The target is a putative sterol carrier protein from Clostridia, possibly one domain of it; the binder is a nanobody. Residues are numbered sequentially along each chain as shown.

Target sequence: MFTLEETVEKLKENISAPPGMEATTATYQFILEGDGGGNYILKFQDGRGSIEQGTAENPDVTITMQVSDFIDLVSGKLNAITAFMTGKLTISGDFNLALKLQSLL

Starting binder, the first parent sequence: QVQLQESGGGLVQAGGSLRLSCAASGNVSSIVYTGWYRQAPGKEREFVAGILGSLTLYADSVKGRFTISRDNAKNTVYLQMNSLKPEDTAVYYCAAFATSDSRTYWGQGTQVTVSS

Predicted structure:
């Protein structure tokens, strides 16, 4: 039921929320394919996160998936490890950062 | 940089068993995930089973009948297929993800045919 825009807005709310979160420093490049897709940058530093539309110059990890699968991932309907194993999510770069993706949403 | 070779396919009667092997060579130390996929005639390739570290995952259609396992000494991943059905007939492929170059490597496939 969610659009990509709605999904990104909900993600922005969660990224800025809990104090005392993990000390993860990382830049994720998302390449979202299909109708309504686009490129998004998800950055984490000092327990703070941000998401913006665009293409990072040197991301730590690049995640490619269909828009619909990304919406399911952020809404909790799709597990990141399951998505990887079934081919719905492809990874370039730091694999360990990709594994943390589910816990960072 | 990684080569995968499947073996163990063949013709078997419904209700029977087969064990597929996926032997890896080359830069095998960088492999973190190995999975089995299958493609029946006229259908898209589908996920069957995967192993990532100690974690295993199965497609619903094979859960309880198929078991994935790994022998690190032989750099080989196995798919034990029990209680085979005609709908399990497909070419079975193994795939491995290597962290050294962030690539997925595929074998050439092995045919499994289950007769009624």
């Amino acid at each position: 039921m969610f659009t990509l825009e709605e999904t990104v807005e909900k993600l922005k709310e969660n990224i800025s929320a809990p104090p005392g979160m993990e000390a993860t420093t990382a830049t994720y490049q998302f390449i979202l394919e299909g109708d309504g897709g686009g490129n998004y940058i998800l950055k984490f530093q000092d327990g703070r996160g941000s998401i913006e539309q665009g293409t990072a110059e040197n991301p730590d990890v690049t995640i490619t998936m269909q828009v619909s699968d990304f919406i399911d991932l952020v809404s909790g309907k799709l597990n990141a490890i399951t998505a990887f194993m079934t081919g719905k999510l492809t990874i370039s770069g730091d694999f360990n950062l990709a594994l943390k993706l589910q816990s960072l949403l | 940089q990684v080569q995968l070779q499947e073996s163990g396919g063949g013709l078997v009667q419904a209700g029977g068993s087969l064990r597929l092997s996926c032997a890896a060579s080359g830069n095998v130390s960088s492999i973190v995930y190995t999975g089995w996929y299958r493609q029946a005639p006229g259908k898209e390739r589908e996920f069957v089973a995967g192993i990532l570290g100690s974690l295993t995952l199965y497609a619903d259609s094979v859960k309880g009948r198929f078991t994935i396992s790994r022998d690190n000494a032989k750099n080989t991943v196995y798919l034990q297929m029990n209680s085979l059905k005609p709908e399990d007939t497909a070419v079975y492929y193994c795939a491995a993800f290597a962290t050294s170059d962030s690539r997925t490597y595929w074998g050439q496939g092995t045919q499994v045919t289950v007769s009624s």

The structures and the changes in binding described here are all computed by a model; none has been measured.

## L57V with T104F

The first candidate carries two replacements, L57V in CDR2 and T104F in CDR3. It is a far better predicted binder than the parent sequence. L57 lies against T82 and M85 of the target, and V57 keeps only M85. T104 has no lasting contact, whereas F104 packs against the target's F84. The binder's Y33 also loses a side-chain hydrogen bond to the backbone of M85. The new aromatic contact probably helps, but the two replacements arrive together and their shares cannot be separated. Both V57 and F104 pass into the parent sequence.

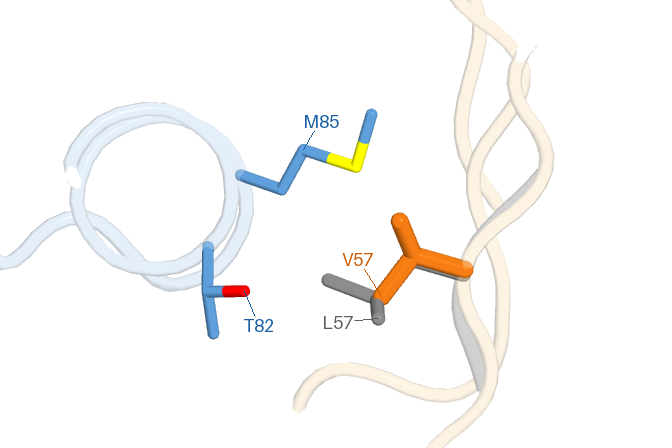
L57V in close-up, with the old side chain gray, the new one orange and the target's T82 and M85 blue. Throughout, dashed lines are the polar contacts of just the one model drawn; only those that persist from model to model count as bonds in the text.

## F97N

This candidate makes one replacement in CDR3, F97N. Predicted binding is greatly reduced. In the parent sequence, F97 packs against F84 and F95 of the target. With N97 the model finds no placement it trusts, so the new contacts cannot be read. A likely reason is that asparagine, small and polar, is a poor substitute for an aromatic ring between two phenylalanines. The parent sequence keeps F97.

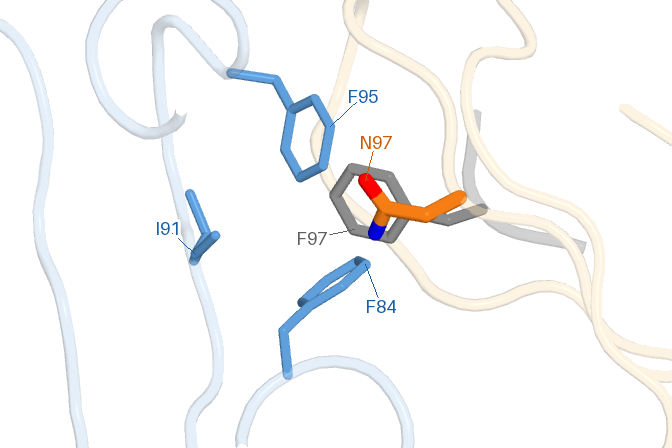
F97N beside the target's F84, I91 and F95.

## L52I

Here the replacement is L52I, in CDR2. The candidate is a better predicted binder, by a clear margin. L52 touches the target's I81 and F95; I52 gives up I81 but reaches F84, M85, F95 and L99. Nearby, the binder's F97 gains contact with I91. The two side chains are equally greasy and nearly equal in size, so the benefit probably comes from the branched shape of isoleucine fitting this patch more fully. I52 joins the parent sequence.

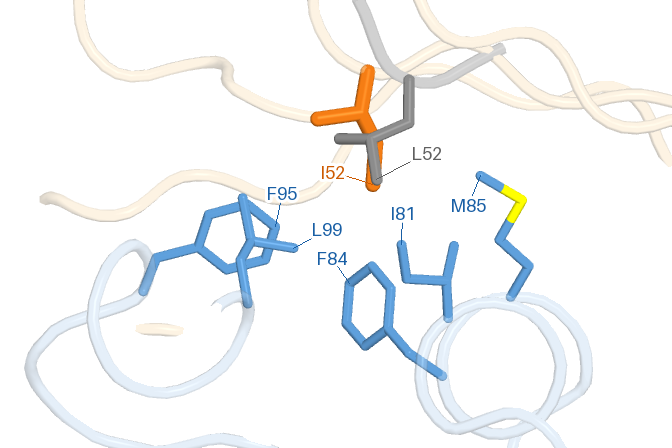
L52I with the target's I81, F84, M85, F95 and L99.

## Y33L with I52L

Two replacements are made together: Y33L in CDR1 and I52L in CDR2. The result is a far poorer predicted binder. L33 still packs against F84 and M85, as Y33 does. L52 holds I81 and L99 but loses F84, M85 and F95. Around them, V57 shifts from M85 to I81, F97 loses I91 and S102 loses S92, while Y37 gains M85. The loss of hydrophobic contact at position 52 may contribute, but this pair alone cannot show which replacement matters more. Neither is kept.

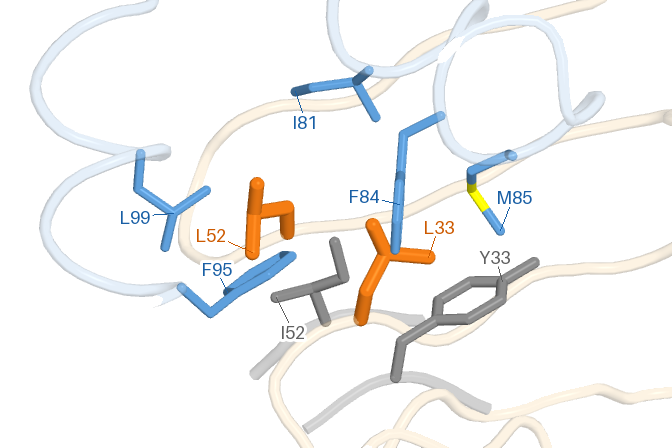
Y33L and I52L with the target's I81, F84, M85, F95 and L99.

## Y33L

This candidate makes the CDR1 replacement Y33L by itself, with I52 in place. Predicted binding is again much reduced, so this replacement is harmful even without the change at position 52. L33 touches the same two target residues as Y33, F84 and M85. The differences lie around it: I52 trades F84 and M85 for I81, V57 loses M85, and Y37 and F47 pick up M85 and T82. Leucine lacks tyrosine's aromatic ring, which may leave the neighboring side chains less well supported. Y33 stays.

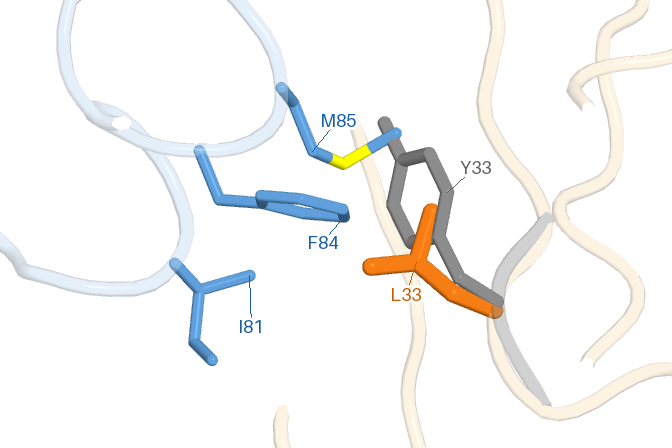
Y33L with the target's I81, F84 and M85, the old binder laid onto the new pose.

## Y33W

The same CDR1 position now receives tryptophan, Y33W. This is a far poorer predicted binder than the parent sequence. Y33 packs against F84 and M85 of the target, but the model cannot settle on a reliable position for W33. Tryptophan is aromatic too, so the likeliest difficulty is its greater bulk. The parent sequence is unchanged.

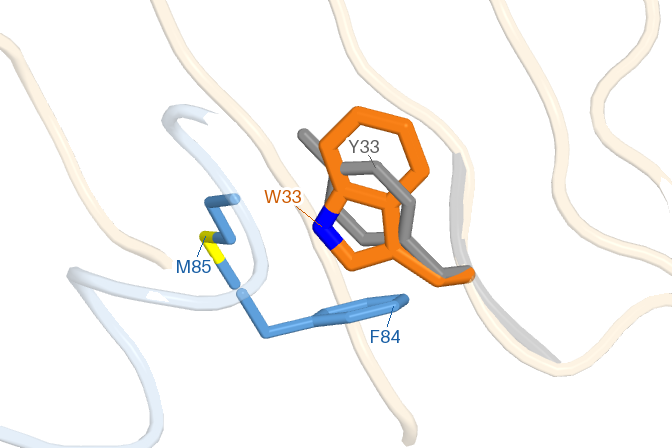
Y33W near the target's F84 and M85, the variant laid onto the earlier design's pose.

## F97Y

In CDR3, this candidate carries F97Y, which adds a hydroxyl group to the ring. Predicted binding is reduced by a large margin. F97 packs against F84, I91 and F95. Y97 keeps F84 and F95, and its side chain forms a hydrogen bond to the backbone of I91 in place of packing there. Elsewhere, S102 loses its contact with S92. The added hydrogen bond does not make up for the change, perhaps because a polar group is costly in such greasy surroundings. F97 remains.

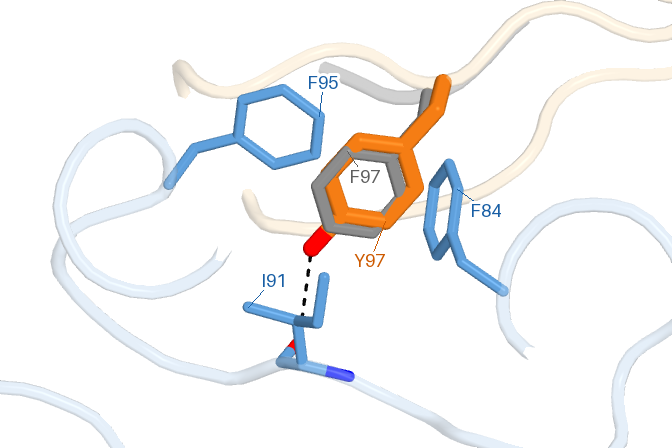
F97Y with the target's F84, I91 and F95.

## V57W

The replacement here is V57W, in CDR2. It makes a far poorer predicted binder. V57 packs against M85, and W57 covers both M85 and I81. That local gain comes with losses nearby: F47 leaves T86, I52 leaves M85 and L55 leaves I81. The large tryptophan probably crowds its neighbors out of their own contacts. V57 is retained.

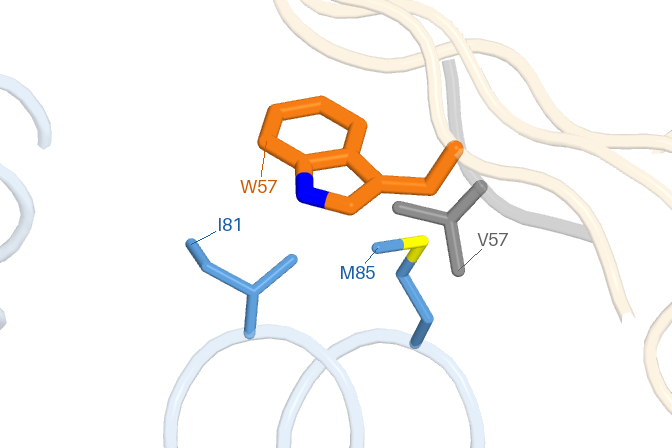
V57W with the target's I81 and M85.

## I51V with F104I

This candidate combines I51V in CDR2 with F104I in CDR3. Predicted binding falls steeply. I51 makes only slight contact with M85, while F104 packs against F84. Neither new side chain is placed with confidence, so the model offers no new contacts to compare. Losing the aromatic ring at position 104 may matter, but the two effects cannot be told apart here. Both original residues stay.

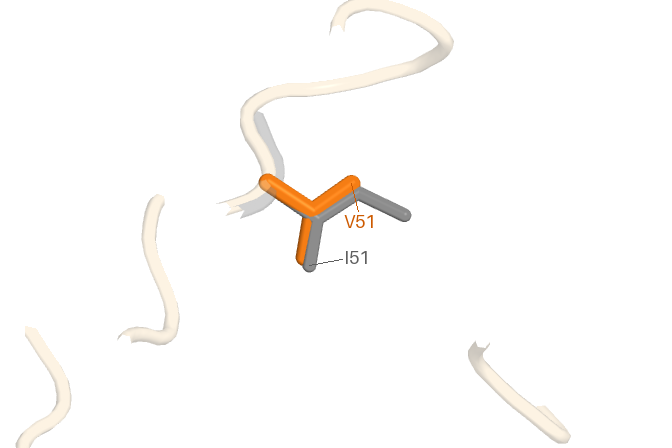
I51V in CDR2, with no target residue close enough to be drawn.

## T99S

At position 99 in CDR3, threonine becomes serine, T99S. The candidate is a better predicted binder, again by a clear margin. Curiously, its contact shrinks: T99 packs against the target's F95, while S99 only grazes it. The contacts therefore do not explain the improvement. S99 enters the parent sequence, alongside I52, V57 and F104.

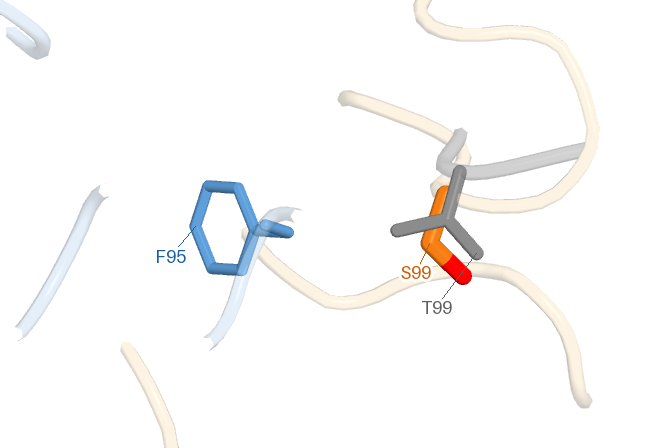
T99S beside the target's F95.

## Y33P

Position 33 in CDR1 is changed to proline, Y33P. Predicted binding is far weaker than for the parent sequence. Y33 packs against F84 and M85; P33 holds F84 but exchanges M85 for F95. I52 and V57 both lose M85, and F97 loses I91, while V57 gains I81 and F104 gains M85. Proline is smaller than tyrosine and not aromatic, which probably leaves the area around M85 less well filled. Y33 is kept.

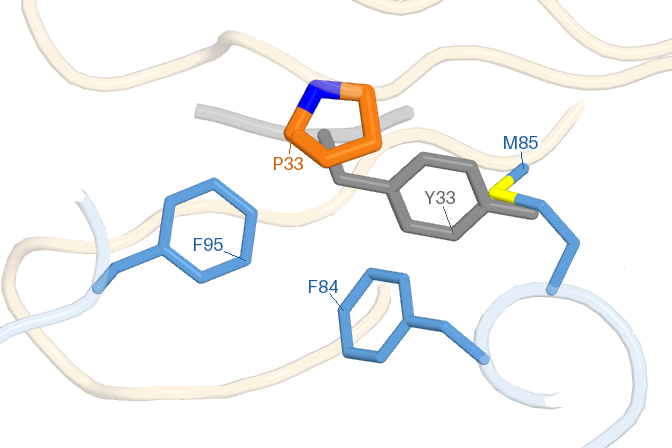
Y33P with the target's F84, M85 and F95.

## F104L

This candidate carries a single CDR3 replacement, F104L. It is a much poorer predicted binder. F104 packs against F84, and L104 makes no lasting contact with the target. Leucine is hydrophobic but has no ring, so greasiness alone seems not to be enough opposite this phenylalanine. F104 remains in the parent sequence.

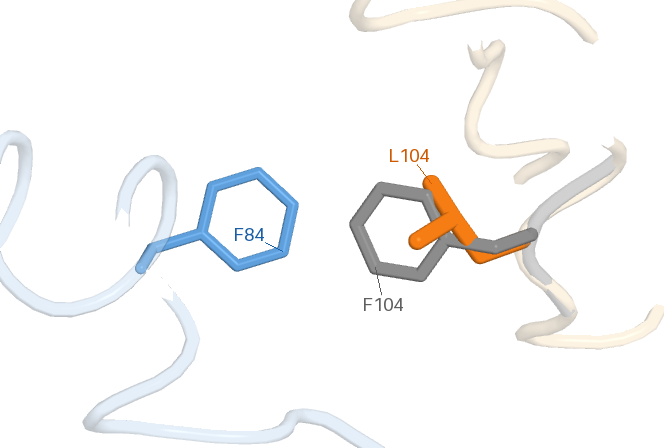
F104L beside the target's F84.

## G50S

In CDR2, glycine 50 is replaced by serine, G50S. Predicted binding drops sharply. G50 has only a glancing contact with M85, and S50 has no trustworthy position in the model. Glycine has no side chain, so even serine's small one may be unwelcome here, though the contacts cannot confirm it. G50 is kept.

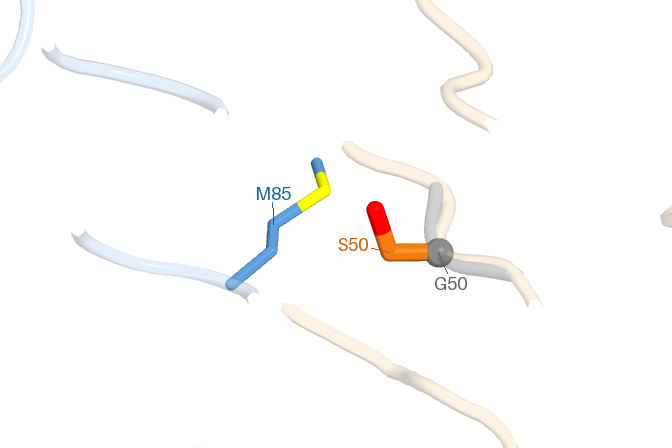
G50S near the target's M85, the variant laid onto the earlier design's pose.

## F104G

Here the replacement is F104G, which removes the CDR3 side chain altogether. The candidate is a far poorer predicted binder. F104 packs against the target's F84, whereas the model is unsure where G104 belongs. The simplest reading is that glycine has no ring to offer F84. The parent sequence still carries F104.

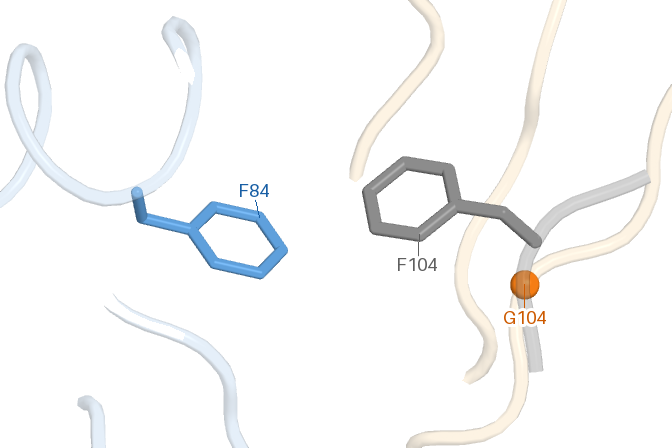
F104G beside the target's F84.

## F104Y

The same CDR3 position is given tyrosine, F104Y. Predicted binding is greatly reduced. Y104 still packs against F84, as F104 does, and its side chain adds a hydrogen bond to the backbone of that residue. On contacts alone this looks like a gain, so they do not account for the result; the extra polar hydroxyl may carry a cost they do not show. F104 stays.

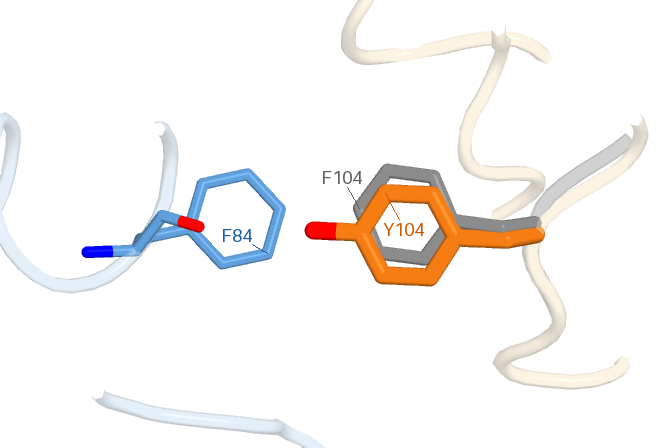
F104Y beside the target's F84.

## Y33F

In CDR1, Y33F removes only the hydroxyl group from the tyrosine. This, too, is a far poorer predicted binder. F33 packs against F84 and M85 exactly as Y33 does, and no other contact changes. The hydroxyl appears to matter, but the contacts do not reveal how. Y33 is retained.

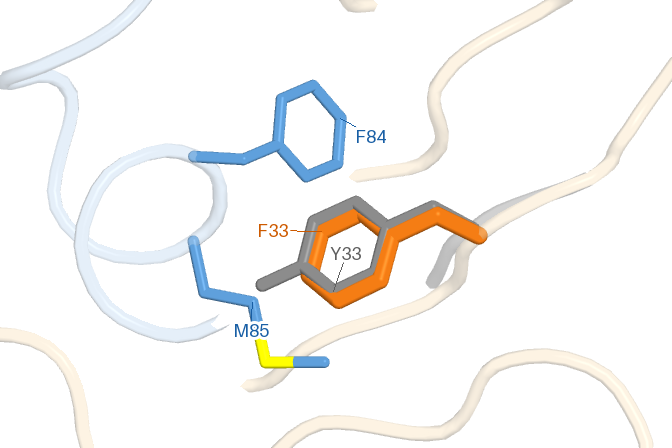
Y33F with the target's F84 and M85.

## Y33M with G50S

Two replacements come together, Y33M in CDR1 and G50S in CDR2. Predicted binding is much reduced. Y33 packs against F84 and M85, and G50 grazes M85; neither M33 nor S50 is placed reliably. G50S is already harmful by itself, so this pair says little about methionine at position 33. The parent sequence keeps Y33 and G50.

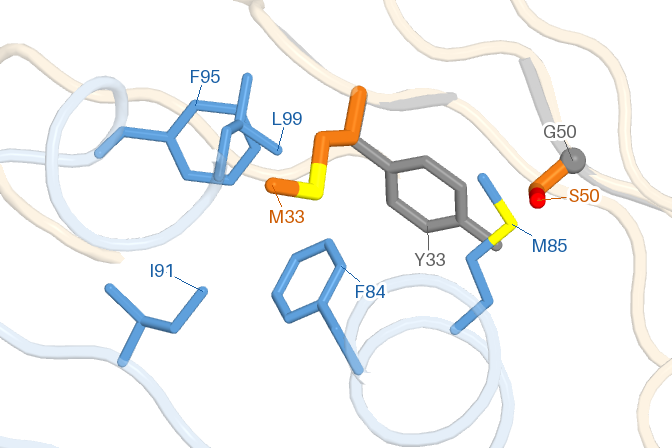
Y33M and G50S near the target's F84, M85, I91, F95 and L99, the variant laid onto the earlier design's pose.

## The best design

The best design is the parent sequence as it now stands, with L52I, L57V, T99S and T104F. It is a far better predicted binder than the starting one, and the model is confident of its interface.

Final binder sequence: QVQLQESGGGLVQAGGSLRLSCAASGNVSSIVYTGWYRQAPGKEREFVAGIIGSLTVYADSVKGRFTISRDNAKNTVYLQMNSLKPEDTAVYYCAAFASSDSRFYWGQGTQVTVSS

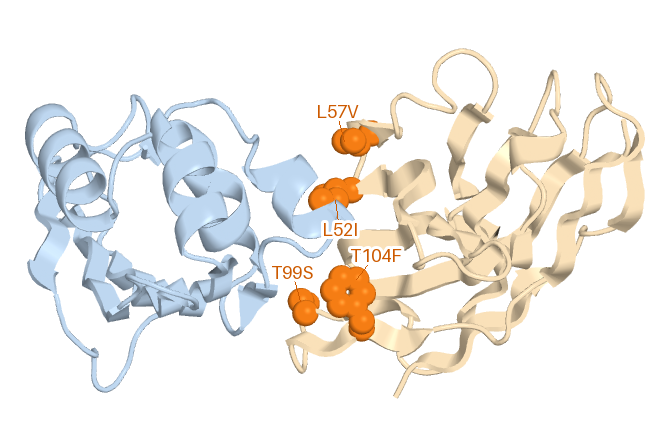
The whole final complex, target pale blue and binder pale orange, with the side chains that differ from the start as orange spheres.

## What this target wants from a binder

The target offers a largely hydrophobic surface built around F84, M85 and F95, with I81, I91 and L99 nearby. The predictions favor filling it with well-fitted greasy and aromatic side chains.

At position 33 they favor tyrosine: leucine, tryptophan, proline and even phenylalanine all do much worse, while methionine was tried only alongside G50S. At positions 97 and 104 they favor phenylalanine. Tyrosine fails at both despite gaining a hydrogen bond, so an added contact is no guarantee of better binding. Asparagine also fails at 97, as do leucine and glycine at 104; isoleucine at 104 was tested only together with I51V.

In CDR2, the predictions favor isoleucine over leucine at 52 and glycine over serine at 50. At 57, valine is far preferred to tryptophan, but its advantage over leucine is unproven because L57V came with T104F. At 99, serine is favored over threonine for reasons the contacts do not show.

V32, Y37, F47, L55 and S102 also touch the target in the final model, S102 through a side-chain hydrogen bond to the backbone of G93. None of them was varied, so their importance remains open. What to avoid, on these predictions, is bulk at 57, polar additions at 97 and 104, and any of the tested substitutes for Y33.